Q: How can a small helical binder grip a surface where exposed hydrophobic side chains lie among lysines, arginines and open backbone? The target is a bacterial TfoX N-terminal domain-containing protein.

Target: MNEFTDYLHEVFELFGPITIRRMFDGYTVYHQGIPVGIVYDETLFLKADAETRKHFESLELPQFTYQKKEKTIGLPYFQAPDFVLEDRHKAALWMRRAYEAGLRSKPKNKR

Starting binder: DEERFFRLFRRRILQYLAILAELDEDLFTEAWDYLLRAFAPAPDDREGYQKAVDAFRRYVFGLIREYRRRRRRRRRA

This is the structural model for those sequences.
Amino acid sequence: MNEFTDYLHEVFELFGPITIRRMFDGYTVYHQGIPVGIVYDETLFLKADAETRKHFESLELPQFTYQKKEKTIGLPYFQAPDFVLEDRHKAALWMRRAYEAGLRSKPKNKR
Amino acid sequence: DEERFFRLFRRRILQYLAILAELDEDLFTEAWDYLLRAFAPAPDDREGYQKAVDAFRRYVFGLIREYRRRRRRRRRA
């Protein structure tokens, strides 16, 4: 872990406990086993879906993408606005949205 | 060497994702989500990463088999 990922535990203290795992060149952020965020290049991206992406798009926040050669695929994660890292109440609100998006995104044919 | 070991597992996962990215973007996104969920319970060590990679590999081949089955049905319709 690094200083930025350690700080995320403080950022989201009003939301609740998070766990952070190393993944590829970055990290994945979890709440209760649900992926809620990605950290790449010390930038936090939060899980979104059709219900919540408007909050990011209205602020022109970039979507996390996979790129290889000419292929670009957008993943359901958007850069967190800077105020999420600065305001504990806004952090809790935006992470709650991410967690709910993660819950809605569960595989459908699971028993 | 721990660092080399980690890079090899990272490379294997990226190879599977690249296959799906060429096949179907929806399958790629679904597999990405599965990968992250498979890592949530895994131990943060060599054995844990290997188990998650193995689970991911099985999942990806399952998606490919189902995708090919659906295409065969569509070609016959």
């Amino acid at each position: 872990m690094n200083e930025f990922t350690d700080y995320l535990h403080e950022v989201f203290e009003l939301f609740g406990p998070i766990t952070i795992r190393r993944m590829f060149d970055g990290y994945t952020v979890y709440h209760q086993g649900i992926p809620v965020g990605i950290v790449y290049d010390e930038t936090l991206f939060l899980k979104a879906d059709a219900e919540t992406r408007k909050h990011f798009e209205s602020l022109e926040l970039p979507q996390f993408t996979y790129q290889k050669k000419e292929k670009t695929i957008g993943l359901p994660y958007f850069q967190a606005p800077d105020f999420v890292l600065e305001d504990r109440h806004k952090a809790a609100l935006w992470m709650r949205r991410a967690y709910e998006a993660g819950l809605r995104s569960k595989p459908k044919n699971k028993r | 060497d721990e660092e080399r070991f980690f890079r090899l597992f990272r490379r294997r996962i990226l190879q599977y994702l690249a296959i799906l990215a060429e096949l179907d973007e929806d399958l790629f996104t679904e597999a990405w989500d599965y990968l992250l969920r498979a890592f949530a319970p895994a131990p943060d060590d060599r054995e844990g990463y290997q188990k998650a990679v193995d689970a991911f590999r099985r999942y990806v081949f399952g998606l490919i088999r189902e995708y090919r089955r659906r295409r065969r049905r569509r070609r016959r319709a």

A: It has to cover the greasy patches while accommodating the polar groups around them. Every structure and binding outcome here is computed, not measured.

Q: Take the binder's Trp32 to Met, Leu36 to Tyr and Ala42 to Gln. Trp32 touches target Ile38, Phe64 and Leu75; Leu36 touches target Met23, Thr28, Pro35 and Tyr77; Ala42's backbone bonds to target Arg21.

A: This design is predicted to bind far more weakly, with no reliable placement. Replacing two central hydrophobic residues together may spoil the fit.

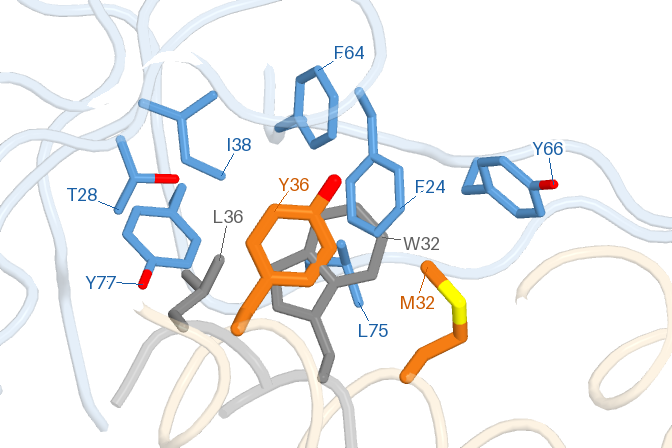
Leu36 to Tyr and Trp32 to Met near target Ile38, Phe64 and Tyr77, with old side chains gray, new ones orange and target residues blue. These views use one predicted model apiece and draw its polar contacts as dashes; some don't hold up in repeat predictions, and the text doesn't count them.

Q: What about Glu3 to Asp, Phe28 to Lys and Phe39 to Trp? Glu3 pairs with target Arg22, Phe28 lies against target Tyr66, Ile73 and Leu75, and Phe39 meets target Arg21 and Met23.

A: These changes are predicted to destabilize the complex. Trp39 adds contacts, but Asp3 loses the salt bridge and Lys28 only bonds to target Gly74's backbone, probably leaving the hydrophobic patch poorly covered.

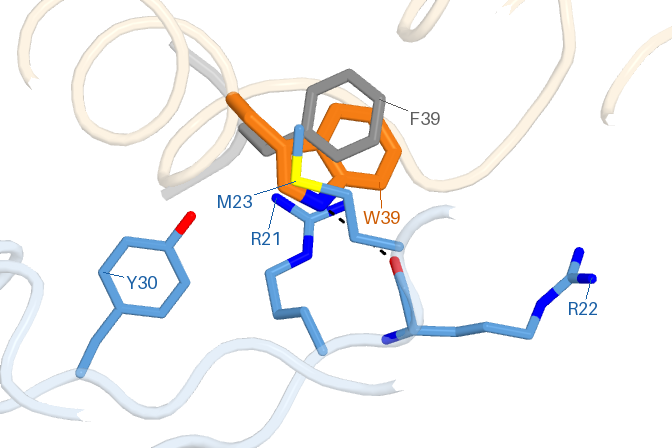
Phe39 to Trp beside target Arg21, Arg22 and Met23.

Q: And Phe39 to Val with Tyr49 to Glu, where Tyr49 hydrogen-bonds to target Arg22's backbone?

A: Predicted binding is weaker. Neither replacement holds a steady contact, and glutamate lacks tyrosine's hydrogen-bond donor.

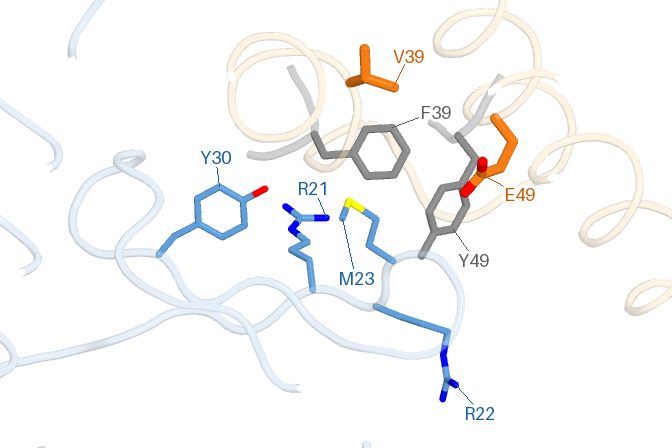
Phe39 to Val and Tyr49 to Glu near target Arg21, Arg22 and Met23.

Q: Consider Glu22 to Asp, Glu25 to Thr and Arg37 to Lys. Glu22 grazes target Lys71, Glu25 touches target Ile73, and Arg37 meets target Pro35, Lys106 and the Gly102 backbone.

A: The complex is predicted to be greatly destabilized, and its arrangement is uncertain. All three replacements are shorter and may not reach their partners.

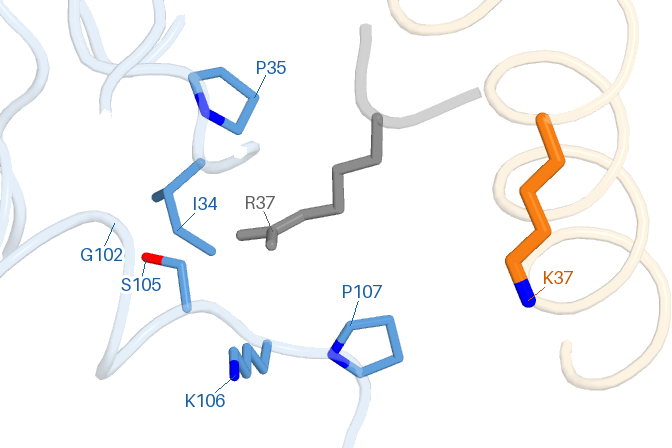
Arg37 to Lys, overlaid on the earlier pose, near target Pro35, Gly102 and Lys106.

Q: How do Ala21 to Tyr, Leu35 to Phe and Leu36 to Thr fare? Ala21 touches target Tyr66, and Leu35 touches target Phe24.

A: They are predicted to weaken binding. Tyr21 and Phe35 gain partners, but Thr36 misses target Met23 and Tyr77, and binder Phe28 and Trp32 lose contacts. Gains at the rim apparently cannot offset a looser center.

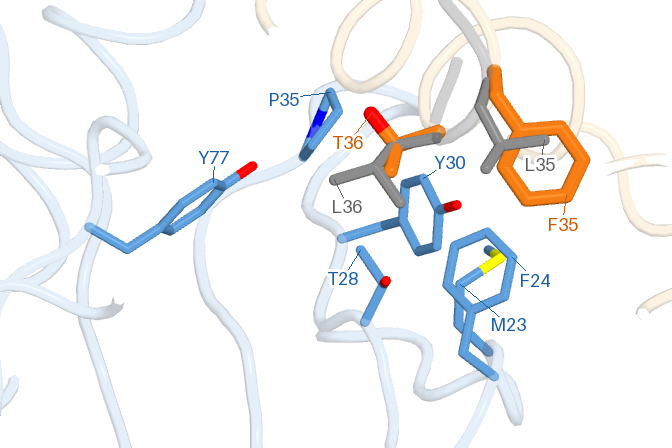
Leu36 to Thr and Leu35 to Phe near target Met23, Phe24 and Tyr77.

Q: At two of those positions, what about Ala21 to Trp and Leu35 to Pro?

A: Much weaker binding is predicted, without a dependable pose. Proline probably disrupts the binder's second helix, and tryptophan may add crowding.

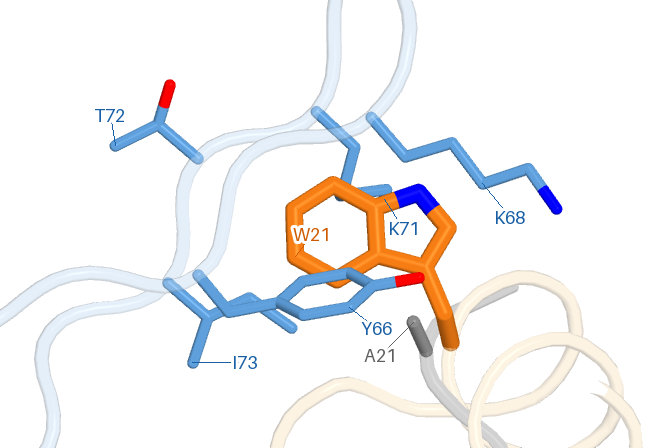
Ala21 to Trp, overlaid on the earlier pose, near target Tyr66, Lys68 and Lys71.

Q: Suppose Ile13, on target Phe24, and Phe28, on the Tyr66 patch, both become Ala?

A: The pair is predicted to destabilize the complex. Ala13 still reaches its partner, whereas Ala28 loses its contacts and binder Trp32 leaves target Ile38 and Phe64. The missing ring is the likelier cause.

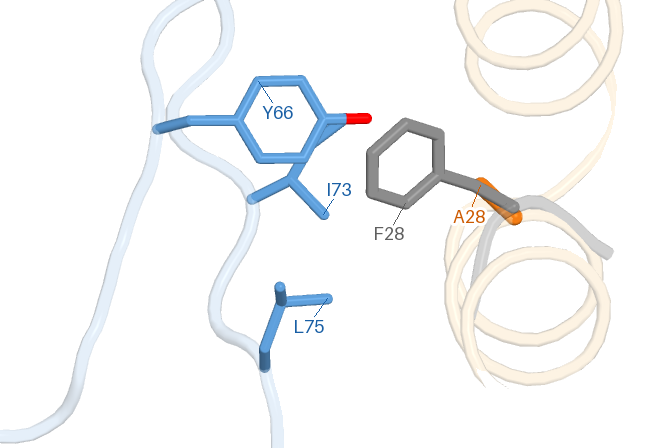
Phe28 to Ala facing target Tyr66, Ile73 and Leu75.

Q: Take Glu3 to Gln, Glu22 to Tyr and Thr29 to Tyr. Thr29 only brushes the target from Ile73 to Pro76.

A: This design is predicted to bind more weakly. Tyr29 packs against target Ile73 and Leu75, but Tyr22 makes little contact, and the lost Glu3 salt bridge may contribute.

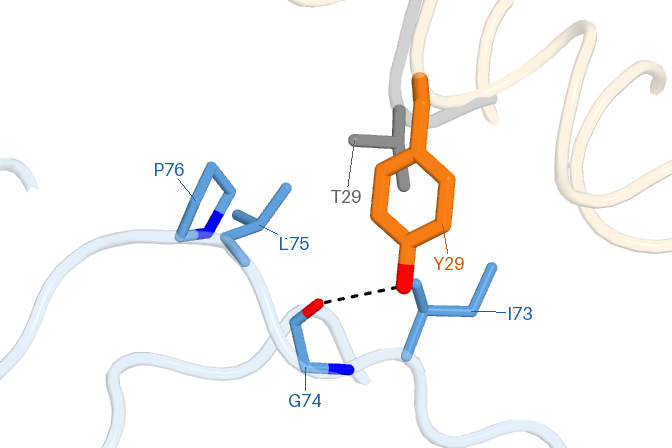
Thr29 to Tyr beside target Ile73, Gly74 and Leu75.

Q: What of Ala21 to Val, Thr29 to Val and Leu36 to Arg?

A: A large destabilization is predicted. The binder docks differently, with Val21 on target Thr28 and Pro35 and Arg36 disengaged. Leucine's mostly nonpolar site plausibly rejects a charge.

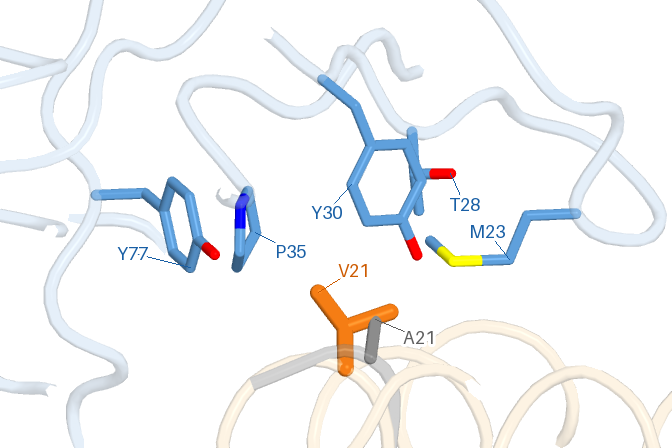
Ala21 to Val near target Thr28 and Pro35, with the old binder overlaid on the new pose.

Q: And Phe28 to Leu, Phe39 to Val and Ala77 to Arg, the last having no steady target partner?

A: Binding is predicted to weaken. Leu28 keeps target Tyr66 and Ile73 but misses Leu75, while Val39 and Arg77 hold no lasting contacts. Leucine may be too small to span the patch.

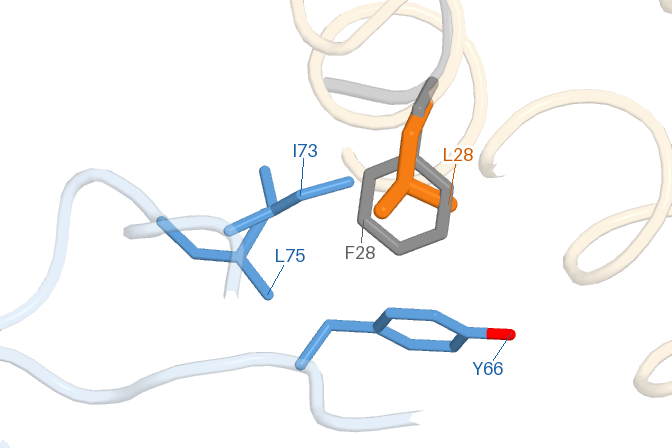
Phe28 to Leu facing target Tyr66, Ile73 and Leu75.

Q: Consider Trp32 to Tyr, Phe39 to Val and Ala40 to Gly. Ala40 rests on target Tyr30 and Gly33.

A: These changes are predicted to stabilize the complex, and all carry forward in the best design so far. Tyr32 keeps target Leu75 and trades Ile38 and Phe64 for Phe24, which binder Leu17 also reaches. Val39 and Gly40 make little contact. Smaller side chains may let the helix settle better, though Val39 also appears in designs predicted to be weaker.

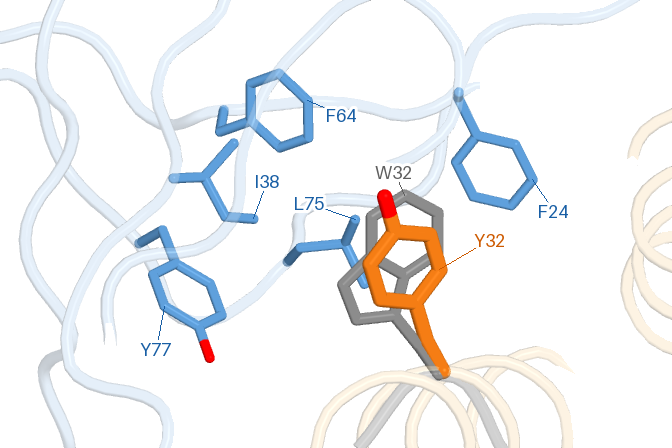
Trp32 to Tyr among target Phe24, Ile38, Phe64 and Leu75.

Q: From that design, what about Phe6 to Val and Phe28 to Glu? Phe6 lies against target Arg22.

A: The prediction is far weaker binding, with no trustworthy pose. Burying a carboxylate against the target's Tyr66 patch would probably be costly.

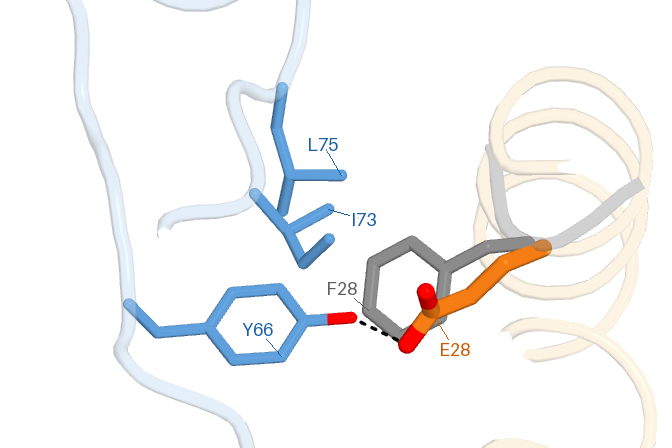
Phe28 to Glu facing target Tyr66, Ile73 and Leu75.

Q: And Glu25 to Lys with Leu36 to Ile? Glu25 still touches target Ile73, and Leu36 now also reaches target Ile38.

A: They are predicted to destabilize the complex greatly. Lys25 keeps its contact, while Ile36 gains packing on target Tyr30 but loses Met23, Ile38 and Tyr77. Branching near the backbone may limit its reach, as with threonine, and the charge reversal could also hurt.

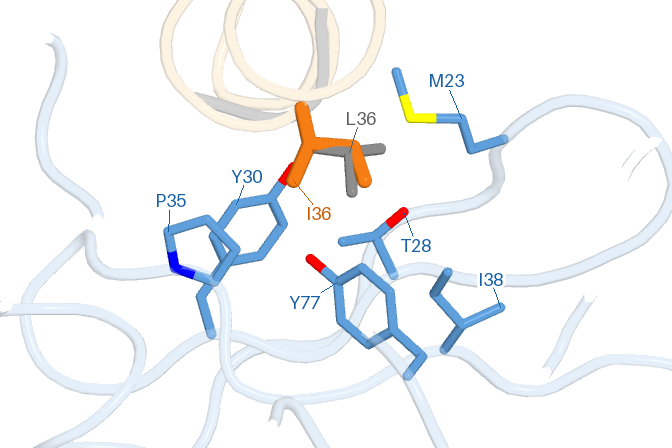
Leu36 to Ile among target Met23, Tyr30, Ile38 and Tyr77.

Q: Take Arg10 to Ala, Glu25 to Met and Leu35 to Tyr. Arg10 covers target Phe24 and pairs with Asp25; Leu35 now touches target Met23 and Phe24.

A: Predicted binding falls sharply, and placement is unreliable. Disturbing two neighbors of target Phe24 could be responsible.

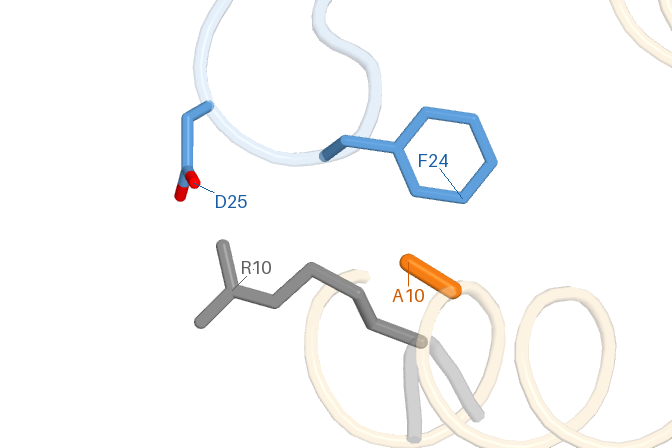
Arg10 to Ala beside target Phe24 and Asp25.

Q: What about Phe5 to Tyr, Phe6 to Arg and Glu30 to Gln? Only Phe6 steadily touches the target, at Arg22.

A: Predicted binding is essentially unchanged, so the changes are not kept. Arg6 sits near the like-charged target Arg22, and Tyr5 and Gln30 remain unengaged. These positions seem tolerant.

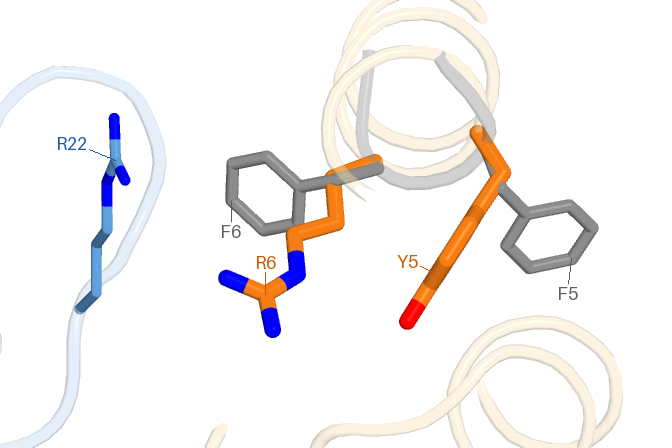
Phe6 to Arg and Phe5 to Tyr near target Arg22.

Q: Consider Arg10 to Lys, Leu14 to Met and Phe28 to Lys. Leu14, like Arg10, rests on target Phe24.

A: This design is predicted to bind much more weakly, with no credible docking. Two hydrophobic patches are disturbed together, so the cause cannot be isolated.

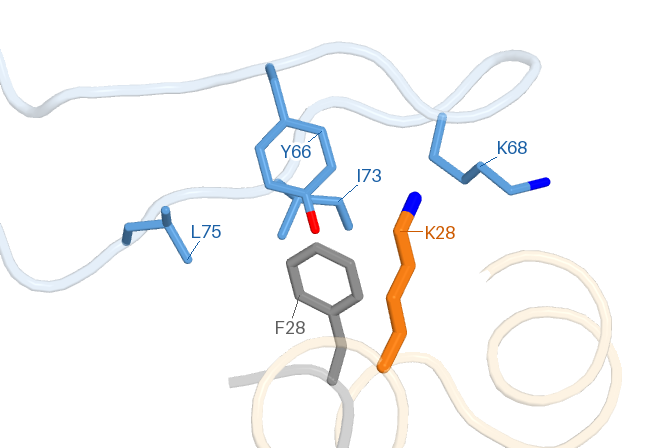
Phe28 to Lys near target Tyr66, Ile73 and Leu75.

Q: And Leu14 to Arg, on target Phe24, with Thr29 to Val, where threonine skims target Ile73 to Leu75?

A: Tighter binding is predicted, and both changes are kept. Arg14 still covers target Phe24 and adds a salt bridge to Asp25, suiting its long stem and charged tip. Val29 packs against target Leu75, and binder Val39 now engages target Arg21 and Met23. Either change could account for the gain.

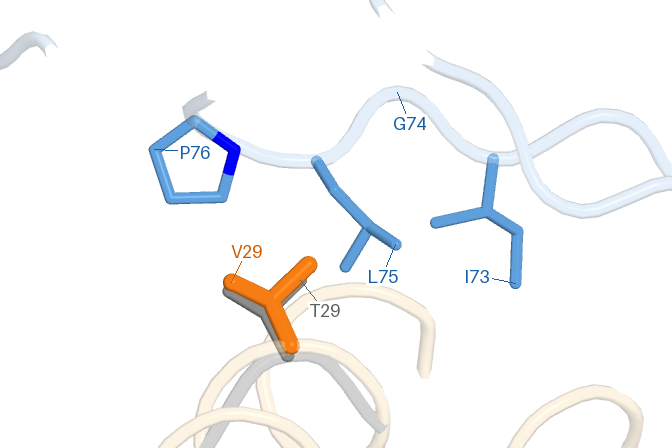
Thr29 to Val beside target Ile73, Gly74 and Leu75.

Q: Which design is best overall?

A: That one, carrying Arg14, Val29, Tyr32, Val39 and Gly40. It is predicted to bind far more tightly than the start, with a confidently modelled interface.

Final binder: DEERFFRLFRRRIRQYLAILAELDEDLFVEAYDYLLRAVGPAPDDREGYQKAVDAFRRYVFGLIREYRRRRRRRRRA

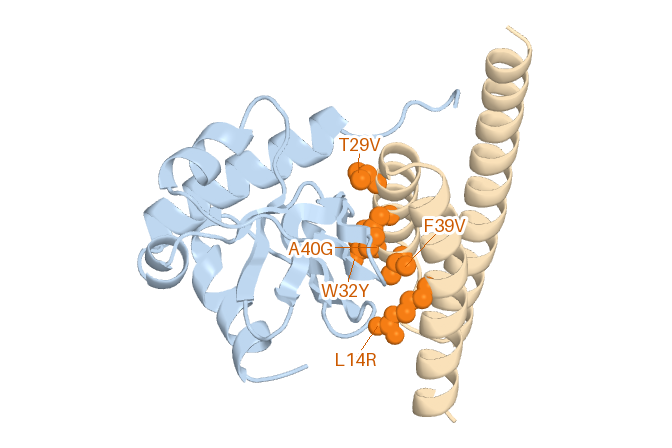
The final complex, with the target pale blue, the binder pale orange and side chains that differ from the start as orange spheres.

Q: What does this target want from a binder?

A: The predictions favor surrounding target Phe24 with binder Arg10, Ile13, Arg14, Leu17, Tyr32 and Leu35, with Arg14 also pairing with target Asp25. They favor Phe28 and a small nonpolar residue at 29 over the target's Leu75 patch, and Leu36 reaching target Met23 and Tyr77. Small residues at 39 and 40 accompany backbone bonds to target Arg21 and Tyr30, while binder Glu25, Asp33, Arg37 and Tyr49 hold the rim.

They disfavor shrinking or charging binder position 28, replacing Leu36, and putting proline in the second helix. Because the changes come in groups, each single-position preference remains an inference.